# Side-chain changes in a minibinder against an archease domain

The surface covered by the binder combined a helical face, bearing both acidic and hydrophobic side chains, with neighbouring strands and loops. It belonged to an archease domain-containing protein from Planctomycetota, and the binder was a helical miniprotein of 90 residues. All structures and effects on binding described here came from computation, not experiment.

Target sequence: MYELFEHTADLGLRVRAADLDTLFAEAAACLFAAVVEDIGTVEPRTQVTVELAGTDREFLLFDWLRDLLLKSDEDHMVFGRFEVRVRDDGLTGTAWGEPFDPARHMLAHEVKAITYHELKVVRDGDGWLAEVIVDI

Starting binder sequence: SERKVRHFRKEAKSELYRLFYGYKKYKETKSEAILEFARRELRELFEEVAEFYREEFGIEVSYEEVTERLLALLDGEDRELFEEMLEVVQ

A model of the two together, with the target as the first chain:
Amino acid sequence: MYELFEHTADLGLRVRAADLDTLFAEAAACLFAAVVEDIGTVEPRTQVTVELAGTDREFLLFDWLRDLLLKSDEDHMVFGRFEVRVRDDGLTGTAWGEPFDPARHMLAHEVKAITYHELKVVRDGDGWLAEVIVDI
Amino acid sequence: SERKVRHFRKEAKSELYRLFYGYKKYKETKSEAILEFARRELRELFEEVAEFYREEFGIEVSYEEVTERLLALLDGEDRELFEEMLEVVQ
């Protein structure tokens, strides 16, 4: 489960899930829901894989979202399906999407960067909460 | 090209925000290991910026010129944080 919220002139991502794998996948979905009006219009034609090392969950979340944003920008791709395996020593993530198609994809925001503001990955009851501000 | 510059600026801004998070961790922990890691990452960013300008424009940029170009990506409190970080980390 994810939501977008206003934060000054920028935009906040907030995600809740039962486990970290789902939390990180939903965080990516939240990011691209800020980019494309209806993420459901994105077809899973092409996949990309991200492999990250590290033990700090906030750095892993930051790097996961940053890598997807930069791949999207570099290749003119939009992503709409995500799977993540979070380990004690890093993560492996996969994103599926396609080249941006103005006939089918409605742009919402240009996300310019993932920021360090409000960046957190914390326990929330029996599950997890993630938040981060993105620069639009 | 103008597209390559725009993409590189997005990359550089993302790296700056990553450095800011690491610097925040250093301030909270005072860990010398975190500080040394931040120094290495900062040097690598400066080298990447210099290499980008050399490869794309055939120009050599000084440390001060790289600093100015990175500051131009930031506004408000983030500019102040970058200047603070440079005083402590470099």

The binder's first helix ran from target H76, past L70 and R66, to F59 and D56, while its fourth helix approached the target loop carrying Y116. Mutations always refer to the binder, and each step was made on, and compared with, the best design so far.

## 1. K10F, S14P and F20Y

Binder K10 lay against target L70, D73 and K112 and formed salt bridges with D73 and E110. Binder S14 touched target R66, and binder F20 touched target Y116. Together, the mutations were expected to reduce affinity greatly and were dropped. The variant could not be placed reliably on the target. Proline may have distorted the first helix, although its effect was not isolated.

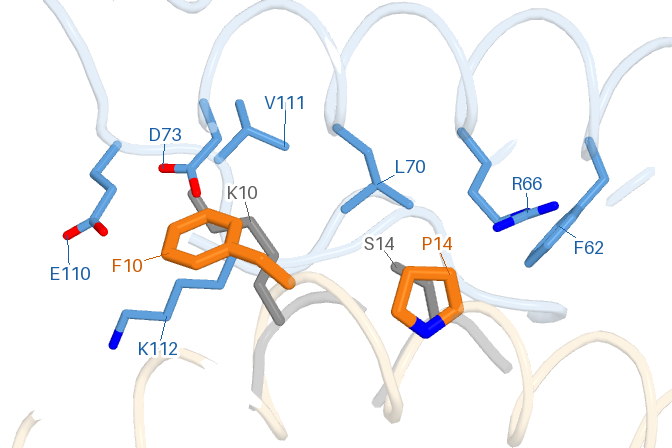
K10F and S14P, overlaid on the earlier design's pose near target R66, L70, D73 and K112, with old side chains gray, new ones orange and target residues blue. In every panel, a dashed line is a polar contact in that particular model; some don't hold up in repeat predictions, and the text doesn't count them.

## 2. E15M, R18Y and F20Y

Binder E15 paired with target R66, while binder R18 lay over target F59 and F62 and paired with D63. Binder F20 rested on target Y116. A large reduction in affinity was expected, and the starting design stayed. Binder Y18 and Y20 preserved the packing, but Y18 offered target D63 only a hydrogen bond, and binder M15 merely grazed target R66. The lost charge pairs plausibly outweighed a new one between binder K25 and target E58.

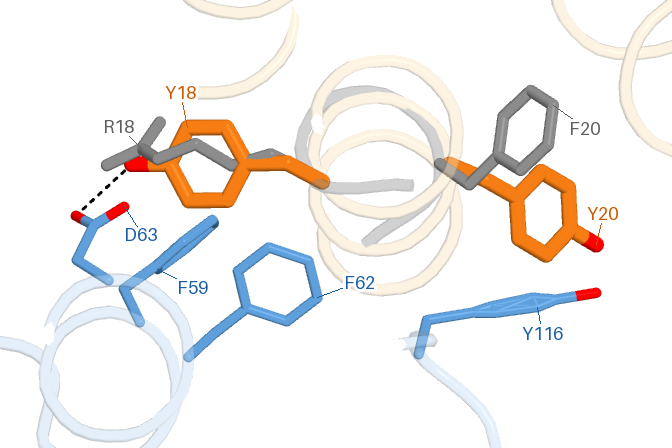
R18Y and F20Y with target F59, F62, D63 and Y116.

## 3. H7N

Binder H7 sat against target L70, D73 and E74 and hydrogen-bonded to D73. Asparagine was expected to reduce affinity and was not kept. It made no lasting contact, and binder K10 and K13 also lost packing. The smaller amide probably could not span the space filled by the ring.

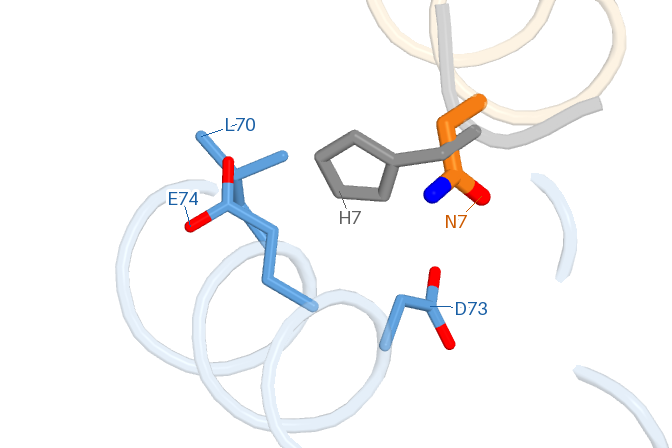
H7N beside target L70, D73 and E74.

## 4. K10M

Binder K10, with its salt bridges to target D73 and E110 and its packing on L70, D73 and K112, was now changed alone. The mutation was expected to enhance affinity greatly and was carried forward. Methionine gave up the salt bridges but kept the packing and also reached target L69. A long, uncharged side chain likely suited these leucines, and it avoided placing a positive charge beside target K112.

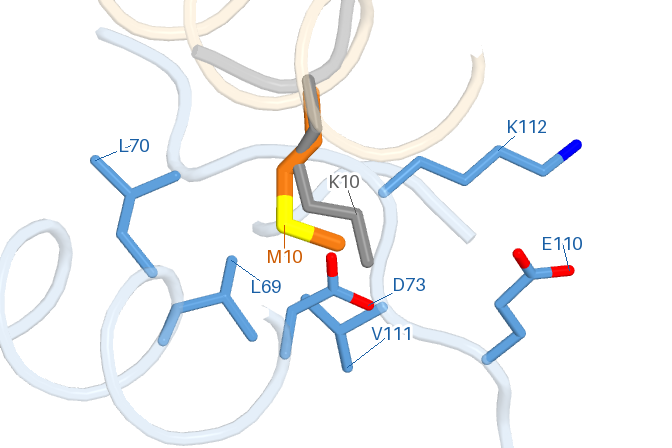
K10M among target L69, L70, D73, E110 and K112.

## 5. D78Y

In the best design so far, binder D78 on the fourth helix hydrogen-bonded to target H117. Affinity was expected to fall sharply with tyrosine, which was discarded. The new ring leaned on target Y116, but the hydrogen bond disappeared, as did the contact of binder Y17 with Y116. The added bulk may have displaced a more useful interaction.

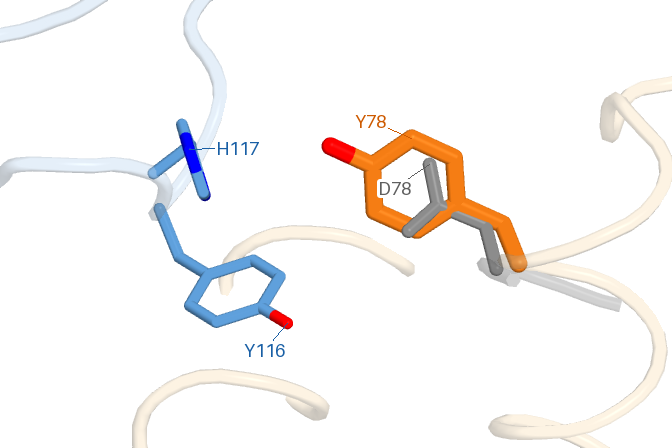
D78Y next to target Y116 and H117.

## 6. R18W

Binder R18 covered target F59, F62 and D63, forming a salt bridge with D63 despite the nearby positive charge of R66. Tryptophan was expected to reduce affinity greatly and was left behind. It touched target F62 and hydrogen-bonded to D63 but missed F59, and binder K25 lost its pairing with target D56. A rigid, neutral ring apparently could not replace arginine's reach and charge.

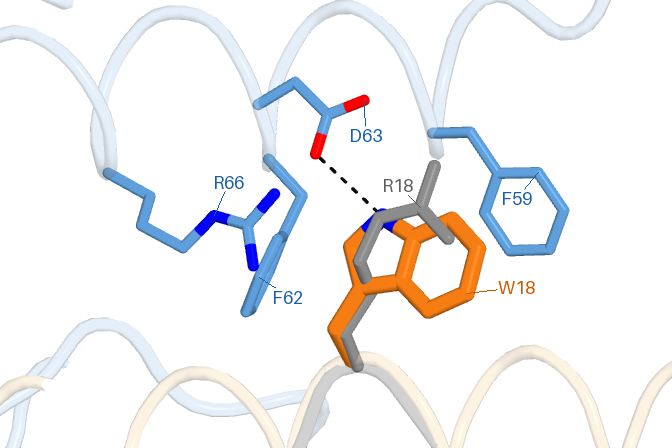
R18W with target F59, F62, D63 and R66.

## 7. M10V, K13D and L81F

Binder M10 contacted target L69, L70, D73 and K112. Binder K13 touched target A113 and paired with D135, and binder L81 met target Y116. This set was expected to cause a large loss of affinity and was not retained. Valine reached only target L69, aspartate lost the salt bridge, and phenylalanine stayed on Y116. Shortening position 10 and reversing the charge at position 13 could both have contributed, despite a new salt bridge from binder R6 to target E110.

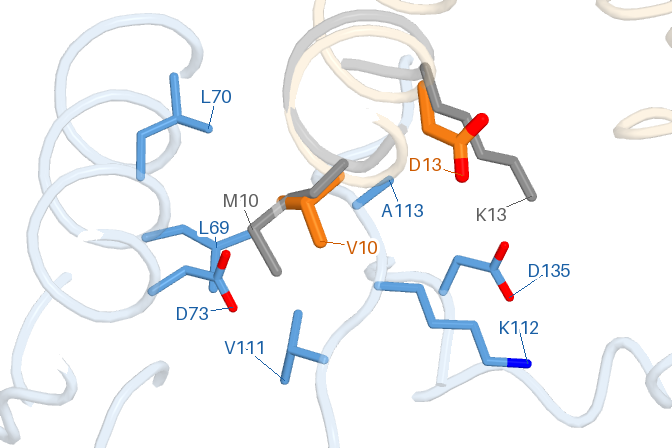
M10V and K13D near target L69, L70, K112, A113 and D135.

## 8. E11Q, K13Y and L81Q

Binder E11 rested on target L70, binder K13 on target A113 and D135, and binder L81 on target Y116. The combination was expected to reduce affinity, so it was set aside. Binder Q11 still touched target L70, and binder Y13 lay along target K112, A113 and D135, replacing the salt bridge with a hydrogen bond. Binder Q81 hardly reached target Y116. Either the missing charge or the thinner hydrophobic contact might have been responsible.

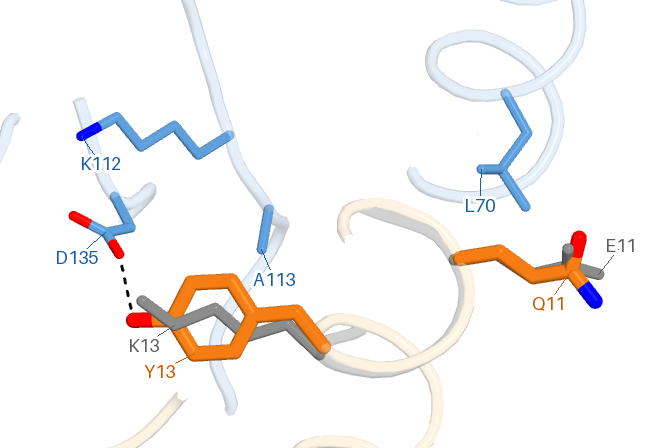
K13Y and E11Q with target L70, K112, A113 and D135.

## 9. E11K

The only partner of binder E11 was target L70. Reversing its charge was expected to leave affinity about the same, and glutamate stayed. Lysine touched the same leucine, suggesting that this contact depended on the carbon portion of the side chain and not on its charged tip.

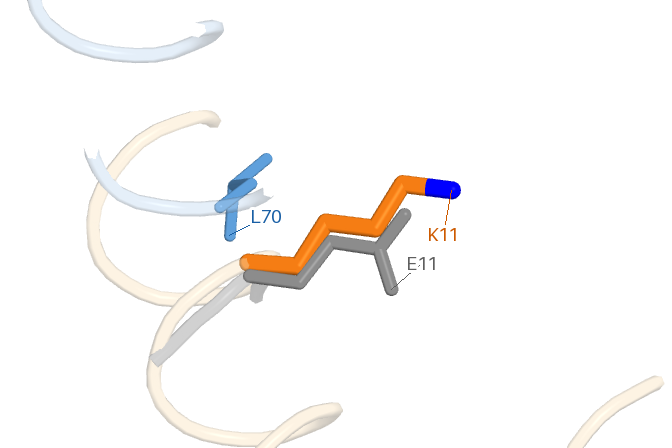
E11K beside target L70.

## 10. R3L, R6N and L81Y

Binder R3 hydrogen-bonded to the target backbone at D73 and E74, and both packed against and hydrogen-bonded to H76. Binder R6 paired with target D73, and binder L81 touched target Y116. No appreciable change in affinity was expected, and none of the mutations was kept. Binder L3 and N6 lost hold of the target, while binder Y81 remained on target Y116. The arginines may have contributed little, or the tyrosine may have offset their loss.

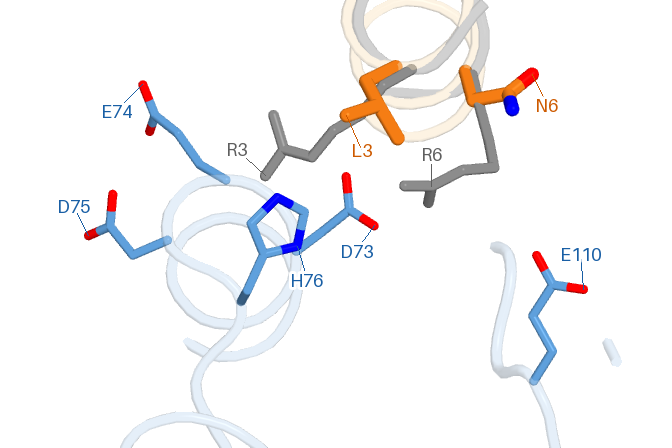
R3L and R6N near target D73, E74, H76 and E110.

## 11. R18Q

Binder R18, which spanned target F59 and F62 and paired with D63, was changed to glutamine. A steep drop in affinity was expected, and arginine was retained. No dependable bound arrangement emerged. Like tyrosine and tryptophan, glutamine lacked a positive charge, which pointed to the salt bridge with target D63 as a likely anchor.

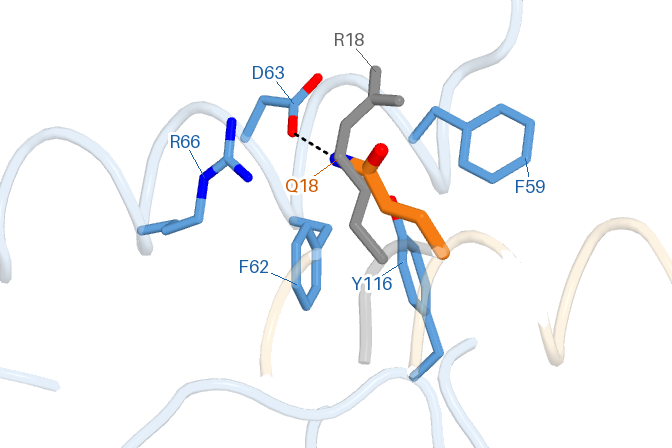
R18Q with target F59, F62, D63, R66 and Y116.

## 12. H7K

Binder H7 combined a hydrogen bond to target D73 with packing on L70, D73 and E74. Lysine was expected to reduce affinity greatly and was not adopted. It formed a salt bridge with target E74 but left L70 and D73. Binder R3 also lost its bond to the target D73 backbone, and binder M10 its contact with target K112. As with asparagine, the ring's fit seemed hard to replace.

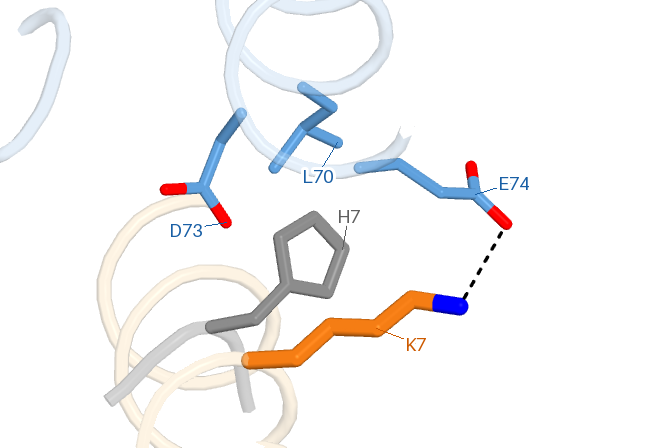
H7K beside target L70, D73 and E74.

## 13. Y21L

Binder Y21 touched target E58, F59, Y116 and L119. Leucine was expected to enhance affinity, and this variant became the best design so far. Binder L21 kept only the hydrophobic partners, target F59 and L119, while binder K25 gained packing on target D56 and F59 and a salt bridge with E58. The smaller side chain probably let this end of the helix settle more snugly.

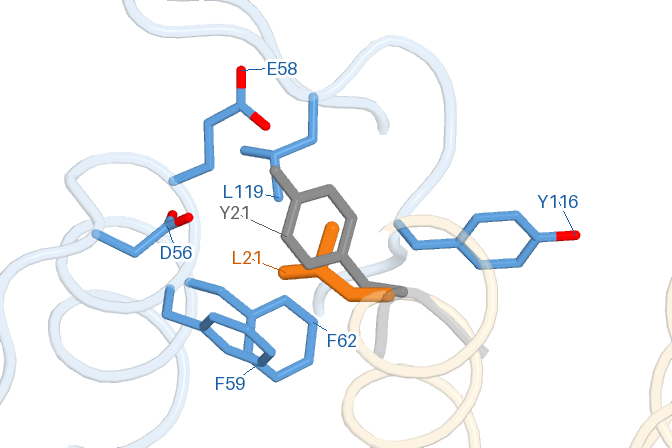
Y21L among target D56, E58, F59, Y116 and L119.

## 14. R3H, E15A and L81Y

Binder R3 engaged target H76 and the backbone of D73 and E74. Binder E15 by now only brushed target R66, and binder L81 lay on target Y116. The mutations were jointly expected to enhance affinity, and all were carried forward. Binder H3 packed against target D73 and H76 and kept the backbone bond to D73. Binder A15 made no stable contact, and binder Y81 met target Y116, which binder D78 no longer touched. The rings may have packed better, but no single mutation could be credited.

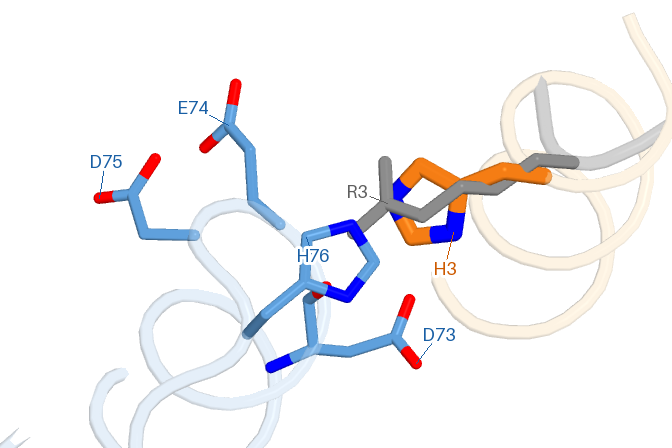
R3H with target D73, E74, D75 and H76.

## 15. R6A, S14A and D78E

Binder R6 paired with target D73, binder S14 touched target R66, and binder D78 hydrogen-bonded to target H117. Affinity was expected to stay essentially level, and the set was not kept. Binder A6 lost the salt bridge, A14 touched target R66 and L70, and E78 approached the like-charged target D135. Binder Y17 gained a hydrogen bond to target D135, while binder K13 and K24 lost packing. Gains and losses may have cancelled.

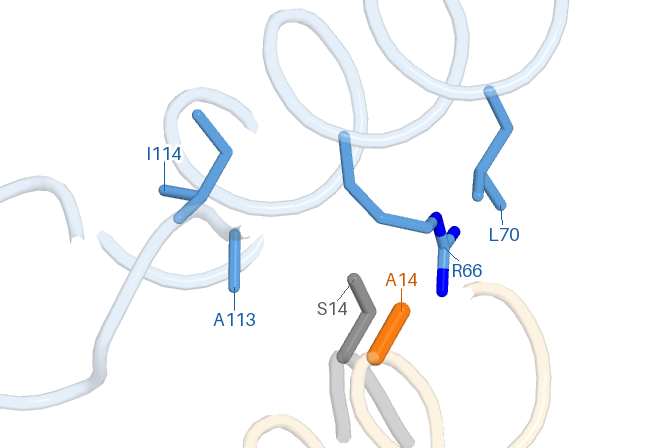
S14A near target R66, L70, A113 and I114.

## 16. L16V, S62T and Y63D

Binder L16 in the first helix, S62 in a loop and Y63 in the third helix had no persistent contact with the target. Their mutation was expected to make little difference to affinity and was not carried forward. The replacements also stayed clear of the target, which likely explained the result.

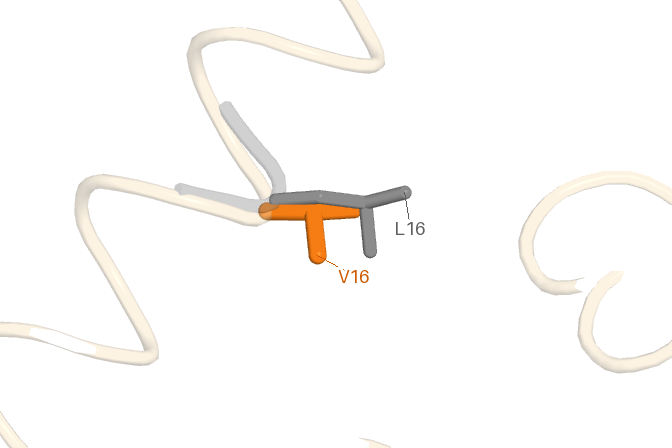
L16V, with no target residue close enough to be drawn.

## 17. E11V

Binder E11 still rested on target L70. With valine, affinity was expected to remain much the same, and glutamate again stayed. Valine preserved the contact, as glutamine and lysine had, suggesting a tolerant position.

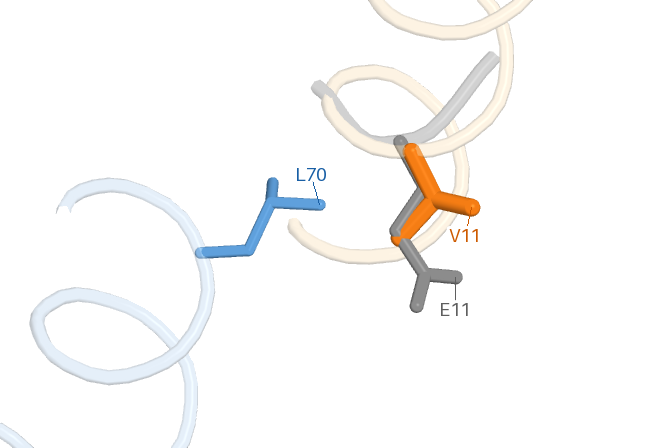
E11V beside target L70.

## The final design and what the target favored

The best design overall came from step 14 and carried R3H, K10M, E15A, Y21L and L81Y. It was expected to have greatly enhanced affinity relative to the start, and its interface was modelled with confidence.

Final binder sequence: SEHKVRHFRMEAKSALYRLFLGYKKYKETKSEAILEFARRELRELFEEVAEFYREEFGIEVSYEEVTERLLALLDGEDREYFEEMLEVVQ

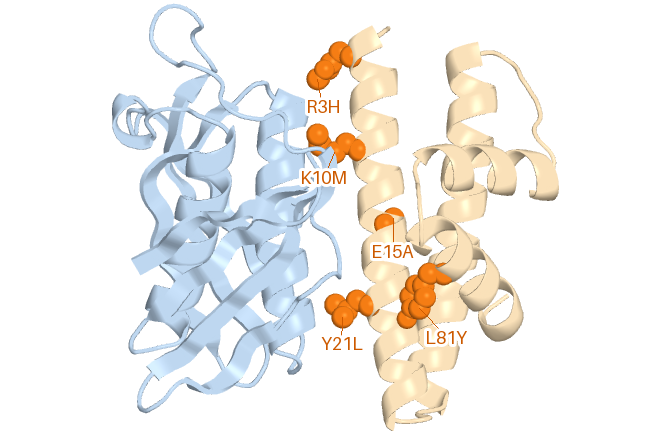
The whole final complex, with the target pale blue, the binder pale orange and side chains that differ from the start as orange spheres.

The predictions favored an interface carried by the binder's first helix. Position 7 was best served by histidine against target L70, D73 and E74, and position 10 by long, uncharged methionine reaching target L69 and L70. Position 18 called for arginine, lying across target F59 and F62 and pairing with D63. At position 21, leucine suited target F59 and L119 better than tyrosine, with binder K25 meeting target D56 and E58.

With less direct evidence, the predictions supported lysine at position 13 opposite target D135 and hydrophobic or aromatic side chains at positions 17, 20 and 81 around target Y116. Position 11 tolerated varied chemistry. They argued against replacing binder H7 or R18 and against tyrosine at position 78, and, from combined mutations only, against valine at 10, aspartate at 13 and proline within the first helix.